The surface this antibody covers on its target, an EthD domain-containing protein from the Terrabacteria group, is mostly helical. Small alanines lie among polar and charged side chains, and a hydrophobic patch forms where helix residues meet a few from the strands.

Target sequence: MYKLTVLYPVPADPAAFDAHYSSVHVPLVHELPGLLRLEVAHVVATPDGSTPPYHLMAELYFADIESLQASMGGPQGQAAAADMSNFSSGATMLVCAVTP

Starting antibody Fv: VH: QVQLVQSGAEVKKPGASVKVSCKASGYTSTKDLMHWVRQAPGQGLEWMGRIFPLTGGTKYAPRLQDRVTMTRDTSTSTVYMELSSLRSEDTAVYYCARQDLTDDKGTFYWGQGTTVTVSS VL: DVVMTQSPLSLPVTLGQPASISCKSSQSLLYFLLFYKLNWFQQRPGQSPRRLIYEASKRDSGVPDRFSGSGSGTDFTLKISRVEAEDVGVYYCMQNLELPDTFGQGTRLEIK

A model of the two together, with the target as the first chain:
């Protein structure tokens, strides 16, 4: 199993980020072929109390690396990536092998 | 067949603004990227930015981001590029280009170009 | 910004002979461990650009099979197996991995 981890930096307007993400971006993500699961988590704190560098984290699960690659490289993946400029200044994306 | 038709040539003075339109026919403007690329006389291509018309998302080249605005009108399948505070070095042919995200090739369709001349 | 460097900038070619254009990027163009976000465009005299190659090696619709792209990482090549009169123009590589999208300087292909 593979996943794409997406970390979004703290936006200038967190309420506007959340409204767009949930109403526009999440539907685009659910169009991704081969997507098994989407987890979305808001970052609330760091253990030492320092200001978190991220606002929101998404985890997109796929059966294997080939499914992830085909999905992200296809038209639905390109559409989701293009929408990111509507609500974020940028994101860190990590392709991960999930270990049982 | 997809066609992109741009507005006509413009002559402007330094300090003015120009707004170029790009109208698409033969498709809906739902899942496409609309790019703007310019070419100064005798020079290469310069990417200016793009708009995703479905959501209105824009990204601009950092060199132009203070002066460029891209908008859409989904009811007319039209995108616009506005460049403000014009200088003589903004004299160029301005192209719109559609990248179709509904096919796996991301096929490109180009407008005919719009000549913008900035002269004092 | 990702810098795209083309060579040669001027390419005189005898009709019917092969042509080769190099493009180098200032960083790897690999995307999701599989795709190279490298494109080749052709601009004939007085015309709008036309994409020939996407993902480094894939021919766009309607592009003759005499055009081929290759390469990986930071080094890419456009080849024309037999140059025809209609191939006169300027050829640009362009990366679309990181914004802003950036073009090479262009290679002017002429029949000598």
């Amino acid at each position: 199993m593979y996943k794409l981890t997406v970390l979004y930096p703290v936006p200038a307007d967190p309420a506007a980020f959340d409204a767009h993400y949930s109403s526009v971006h999440v539907p685009l993500v659910h169009e991704l072929p081969g997507l098994l699961r989407l987890e979305v988590a808001h970052v609330v704190a760091t253990p030492d109390g320092s200001t978190p560098p991220y606002h929101l984290m998404a985890e997109l699960y796929f059966a294997d690396i080939e499914s992830l690659q085909a999905s992200m490289g296809g038209p639905q993946g390109q559409a989701a990536a293009a929408d990111m400029s509507n609500f974020s200044s940028g994101a860190t994306m990590l392709v991960c092998a999930v270990t049982p | 067949q997809v066609q992109l038709v741009q507005s006509g040539a413009e002559v402007k003075k330094p300090g003015a603004s120009v707004k170029v339109s790009c109208k698409a026919s033969g498709y809906t403007s739902t899942k496409d990227l609309m790019h703007w690329v310019r070419q100064a006389p005798g020079q290469g291509l310069e990417w200016m930015g793009r708009i995703f018309p479905l959501t209105g998302g824009t990204k601009y080249a950092p060199r132009l981001q203070d002066r460029v605005t891209m908008t859409r009108d989904t009811s007319t399948s039209t995108v616009y590029m506005e460049l403000s505070s014009l200088r003589s070095e903004d004299t160029a042919v301005y192209y719109c280009a559609r990248q179709d995200l509904t096919d796996d090739k991301g096929t490109f369709y180009w407008g005919q170009g719009t000549t913008v001349t900035v002269s004092s | 910004d990702v810098v795209m460097t083309q060579s040669p900038l001027s390419l005189p070619v005898t009709l019917g002979q092969p042509a080769s254009i190099s493009c180098k990027s200032s960083q790897s163009l690999l995307y999701f461990l599989l795709f190279y976000k490298l494109n080749w465009f052709q601009q004939r005299p007085g015309q709008s650009p036309r994409r020939l190659i996407y993902e480094a090696s894939k021919r766009d619709s309607g592009v003759p099979d005499r055009f081929s792209g290759s390469g990986s990482g930071t080094d890419f090549t456009l080849k024309i197996s037999r140059v025809e009169a209609e191939d006169v123009g300027v050829y640009y590589c362009m990366q679309n991995l990181e914004l802003p999208d950036t073009f090479g300087q262009g290679t002017r292909l002429e029949i000598k």

Numbering runs sequentially along each chain, without an antibody numbering scheme. At the start, the heavy-chain loops lie mainly against the target from Q78 to N86, while light-chain CDR-L1 covers the area around target Q69 and M72. All structures here are computed, and each substitution's effect is inferred from how a prediction model rates the interface, with nothing measured.

What does light-chain F35L do in CDR-L1? It scores below the starting design, which remains the running best. The phenylalanine ring rests against target Q69 and G73, whereas leucine only grazes them. Glycine leaves the helix backbone exposed, and a flat ring probably covers that spot better than a shorter, branched side chain. Elsewhere, heavy-chain Q99 gains a hydrogen bond to target Q78, and heavy-chain K59 loses its packing against target S85.

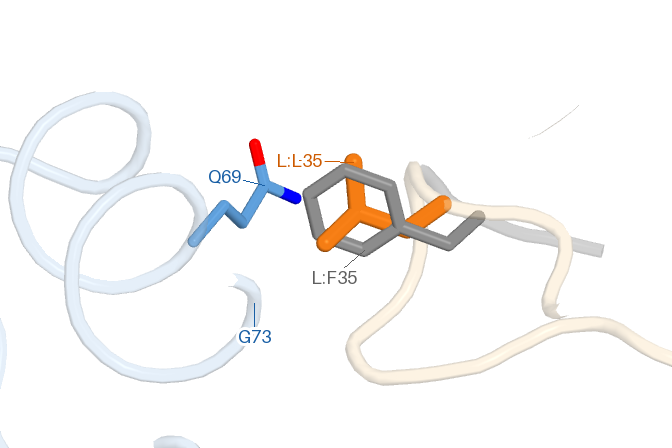
Light-chain F35L, with the old side chain in gray, the new one in orange, and target Q69 and G73 in blue. In every panel, a dashed line is a polar contact in that particular model; the description keeps to bonds found in a majority of the models.

How about the neighboring position, with light-chain L34S? This variant scores about level with the running best and is not kept. Serine sits against target Q69 as leucine does, so this contact does not seem to require a large hydrophobic group. Heavy-chain R50 also gains a hydrogen bond to the backbone of target A82, and heavy-chain T55 meets target H20, with no net benefit.

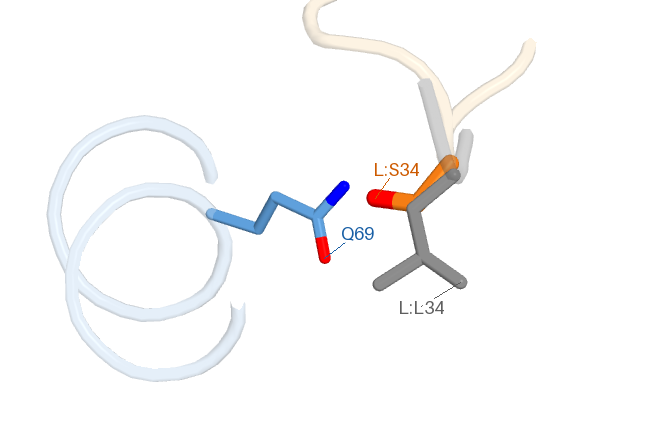
Light-chain L34S beside target Q69.

Does a longer acidic side chain in CDR-H3, heavy-chain D104E, matter? It is expected to make little difference, and aspartate stays. The original residue only brushes target P75, and glutamate adds an equally faint touch on Q78. The charge is unchanged, and the extra methylene apparently finds little to hold.

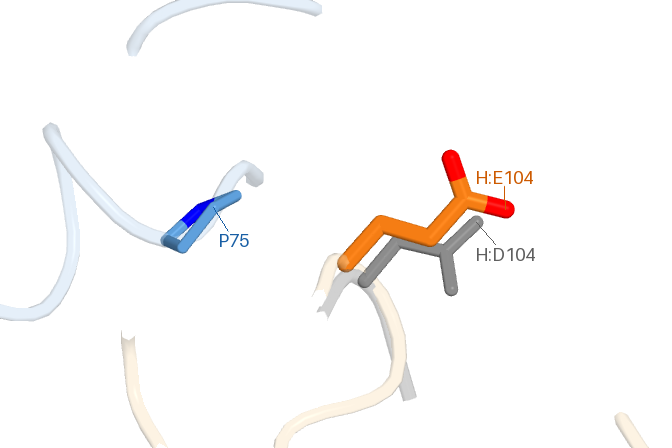
Heavy-chain D104E near target P75.

What happens when heavy-chain F52R puts a positive charge in CDR-H2? The variant scores far below the running best. Phenylalanine lies across target A79, A82 and D83, while the arginine version cannot be placed reliably. Although D83 might look like a salt-bridge partner, the alanines offer a low, nonpolar surface that probably suits a ring much better than a flexible, charged side chain.

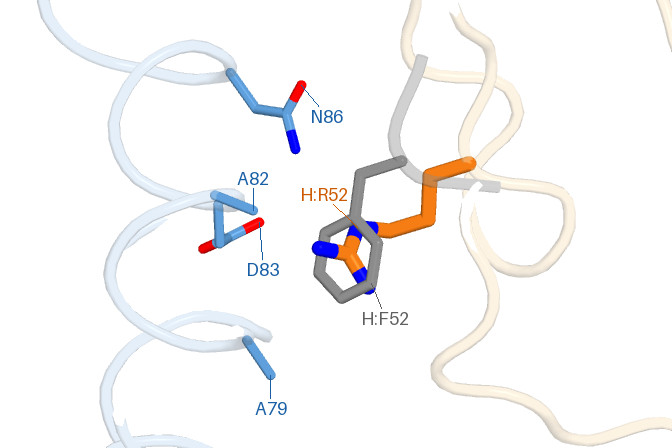
Heavy-chain F52R with target A79, A82, D83 and N86.

How does an aromatic ring fare in CDR-H3, through heavy-chain L101Y? It is expected to hurt. Leucine fits against target Q78 and A79, but with tyrosine the modelled arrangement is too uncertain to read contacts from. One possibility is that the longer, rigid side chain and its hydroxyl cannot be accommodated so close to the helix.

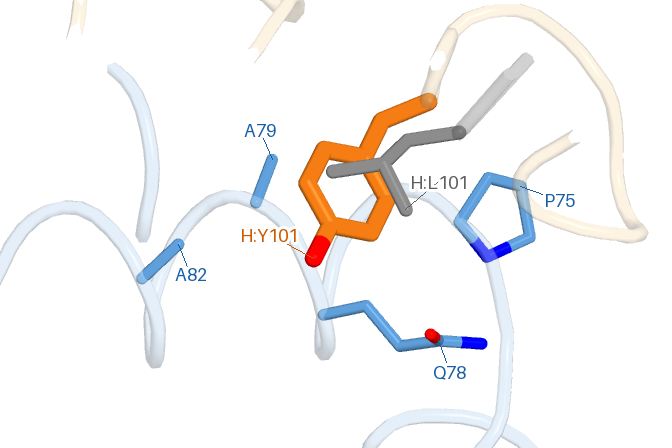
Heavy-chain L101Y with target P75, Q78, A79 and A82.

What comes of the pair heavy-chain T102S + light-chain F32L? Together they score below the running best. In CDR-H3, serine skims target P75 just as threonine does. The visible loss is in CDR-L1, where F32 nestles among target L4, L68, M72 and V95. Leucine keeps the backbone hydrogen bond to target Q69 but packs only against M72. Poorer filling of this hydrophobic patch is the likely cause, though the variant does not separate the two substitutions.

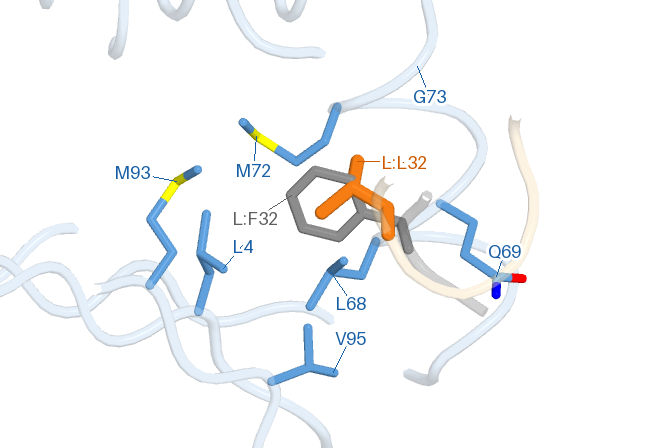
Light-chain F32L with target residues including L4, L68, Q69, M72 and V95.

What if light-chain Y31F removes just a hydroxyl from CDR-L1? This is expected to hurt. Tyrosine makes only glancing contact with target M72, and the phenylalanine variant yields no dependable geometry. The contacts do not explain the result, although the hydroxyl could have a role in supporting the loop.

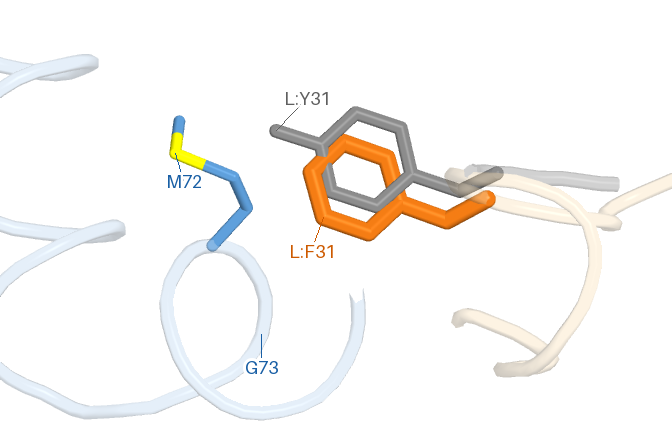
Light-chain Y31F near target M72 and G73.

How does the larger side chain of heavy-chain T102F compare? It scores below the running best. For all its size, phenylalanine engages target P75 no more than threonine does. Meanwhile, neighboring heavy-chain L101 loses its packing against target Q78, and heavy-chain T55 picks up target H20. The ring may be nudging CDR-H3 out of a useful position while contributing little itself.

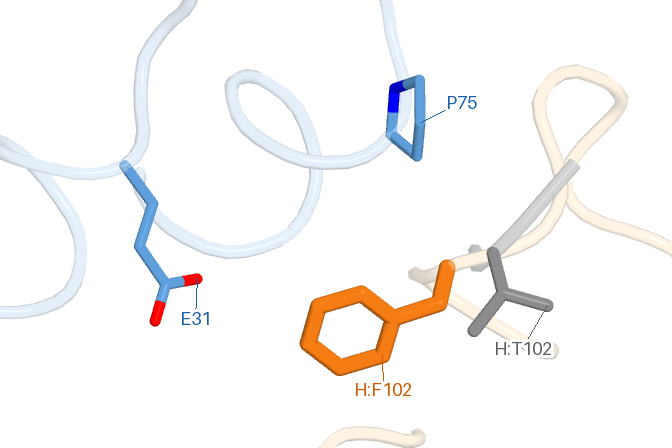
Heavy-chain T102F with target E31 and P75.

What is the effect of light-chain F32A? It is expected to hurt badly. A methyl group cannot span the surface that phenylalanine covers on target L4, L68, M72 and V95, and the prediction no longer settles on a trustworthy placement. With no second substitution involved, this points to the ring as a hydrophobic anchor.

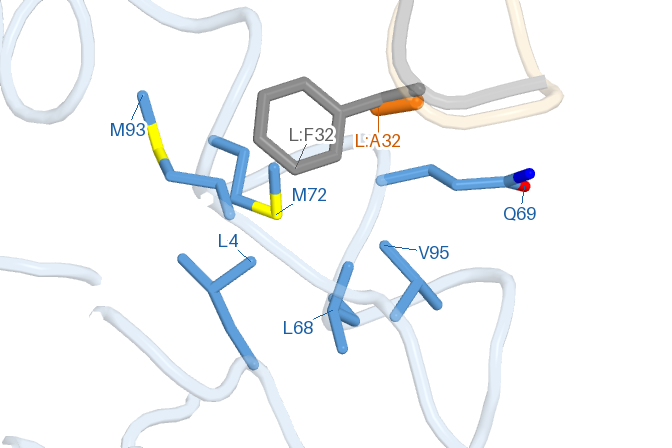
Light-chain F32A with target residues including L4, L68, M72 and V95.

And the opposite change in size, light-chain F32W? It also scores far below the running best. Phenylalanine's defined seat in the hydrophobic patch gives way to an uncertain arrangement. Tryptophan is aromatic too, so the site seems to select for size and shape, with the wider indole perhaps too bulky to enter.

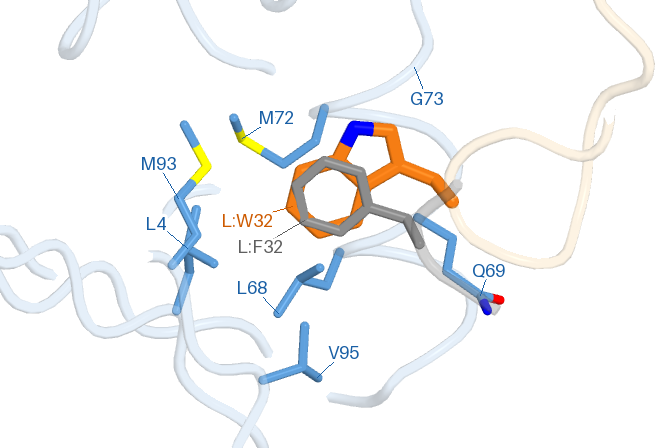
Light-chain F32W with target residues including L4, L68, M72, M93 and V95.

What does heavy-chain P53G do in CDR-H2? It scores above the starting design and becomes the running best. Neither proline nor glycine keeps up any contact with the target, so direct interactions do not account for the gain. Glycine allows backbone angles that proline forbids, which might let neighbors such as heavy-chain F52 settle more comfortably.

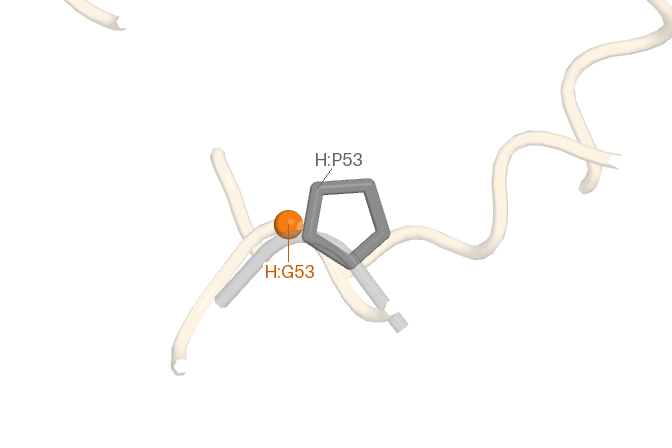
Heavy-chain P53G, with no target residue close enough to be drawn.

With that glycine in place, how does heavy-chain T102S + light-chain L34F perform? The combination is expected to hurt and is dropped. Serine still only brushes target P75, and phenylalanine leans on target Q69 as leucine does, leaving no clear explanation in the contacts. Heavy-chain T102S also appears in the earlier losing pair, but neither variant tests it alone, so the blame cannot be assigned.

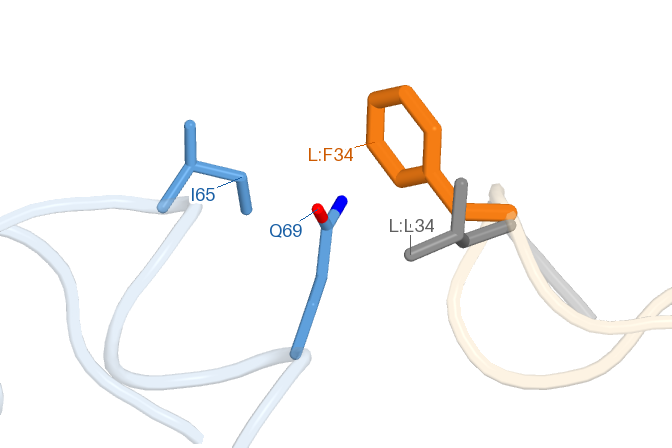
Light-chain L34F with target I65 and Q69.

What about light-chain L34V on its own? It is expected to help, and valine joins heavy-chain G53 in the running best. Leucine, serine, phenylalanine and valine all pack against target Q69, so that contact does not distinguish them. Smaller size alone is not the answer either, since serine changes little. Valine's compact, beta-branched shape may steady CDR-L1.

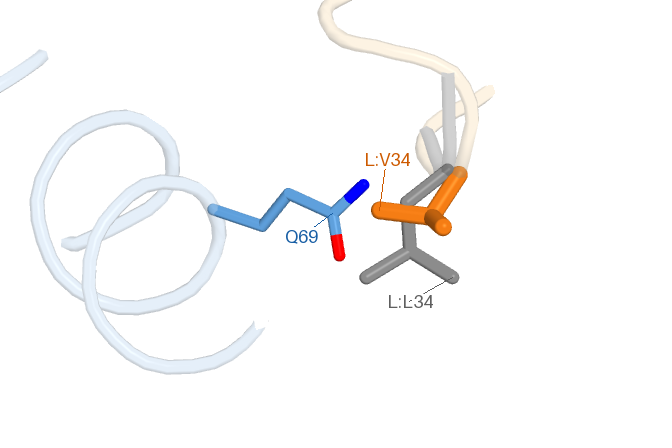
Light-chain L34V beside target Q69.

What follows from changing CDR-H3 and CDR-L3 together, with heavy-chain Q99L + light-chain L99F? The variant scores above the running best, and both substitutions carry forward. The new heavy-chain leucine grazes target Q78, as glutamine does, while the light-chain position has no lasting target contact with either side chain. The added nonpolar surface might improve packing within the antibody, but the target contacts offer no explanation, and neither substitution can take the credit alone.

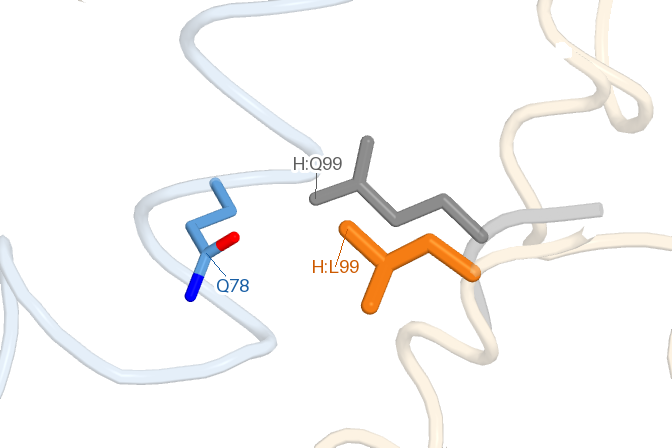
Heavy-chain Q99L near target Q78.

How do two hydrophobic swaps, heavy-chain L54I + light-chain F32M, work out? They score far below the running best. In CDR-H2, leucine packs against target L28, which isoleucine hardly reaches. In CDR-L1, methionine retains target L4 and M72 and the backbone hydrogen bond to Q69, and it adds M93, but it gives up L68 and V95. Either change could be responsible, and both suggest that matching hydrophobicity is no substitute for matching shape.

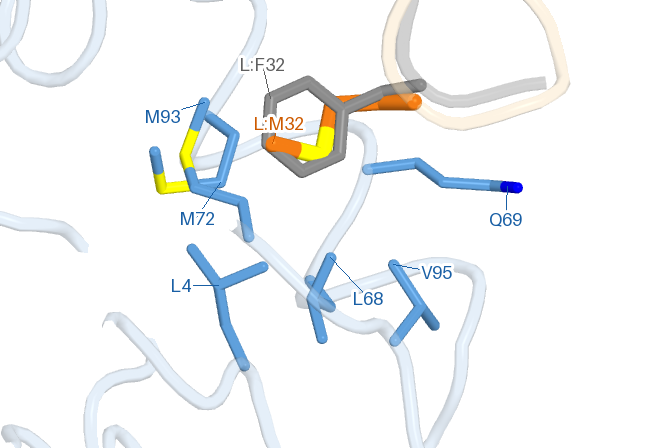
Light-chain F32M with target L4, L68, Q69, M72, M93 and V95.

Does trading a charge for a ring in CDR-L3, with light-chain D101Y, change the outlook? It scores about the same as the running best, which keeps its aspartate. Neither side chain engages the target consistently, which probably explains why such a large chemical change has so little effect.

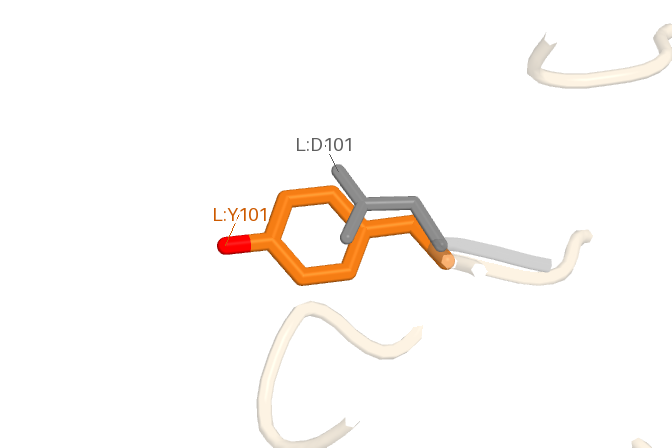
Light-chain D101Y, with no target residue near enough to be shown.

The best design overall carries heavy-chain P53G + Q99L and light-chain L34V + L99F. It scores far above the starting design, and its interface is predicted with confidence.

Final sequence: VH: QVQLVQSGAEVKKPGASVKVSCKASGYTSTKDLMHWVRQAPGQGLEWMGRIFGLTGGTKYAPRLQDRVTMTRDTSTSTVYMELSSLRSEDTAVYYCARLDLTDDKGTFYWGQGTTVTVSS VL: DVVMTQSPLSLPVTLGQPASISCKSSQSLLYFLVFYKLNWFQQRPGQSPRRLIYEASKRDSGVPDRFSGSGSGTDFTLKISRVEAEDVGVYYCMQNLEFPDTFGQGTRLEIK

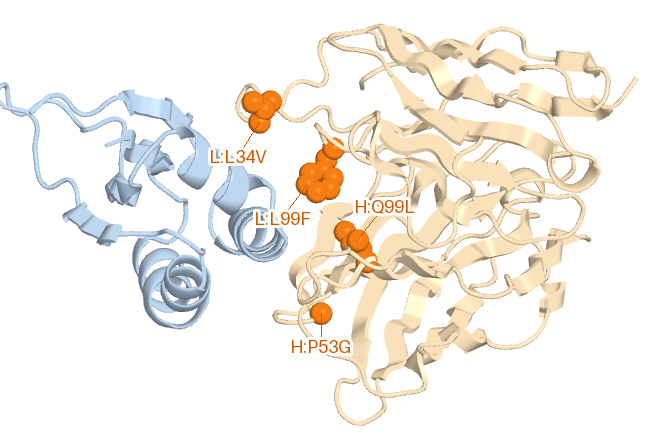
The whole final complex, with the target in pale blue, the antibody in pale orange, and side chains that differ from the start as orange spheres.

Against this target, the predictions favor well-fitted phenylalanines at the center of the interface. The clearest case is light-chain F32, which fills the patch of target L4, L68, M72 and V95 and makes a backbone hydrogen bond to Q69. Alanine and tryptophan are strongly disfavored there, and the pairs containing leucine or methionine also lose ground. Heavy-chain F52 covers target A79, A82 and D83, where arginine is best avoided, and light-chain F35 suits target Q69 and G73 better than leucine does. Rings are not favored everywhere, however: heavy-chain L101 is preferred to tyrosine against target Q78 and A79, and heavy-chain T102 to phenylalanine.

Around that core, the final model places heavy-chain L54 against target L28 and heavy-chain K59 against target S85. Polar contacts complete it, with a salt bridge from heavy-chain K31 to target E31 and hydrogen bonds from heavy-chain R50 to target S85 and the A82 backbone, and from heavy-chain T55 to target N86, though no variant tests these polar residues directly. The predictions favor keeping the anchors and light-chain Y31 intact while adjusting the positions around them: glycine at heavy-chain 53, a compact valine at light-chain 34, and the nonpolar pair of heavy-chain L99 and light-chain F99.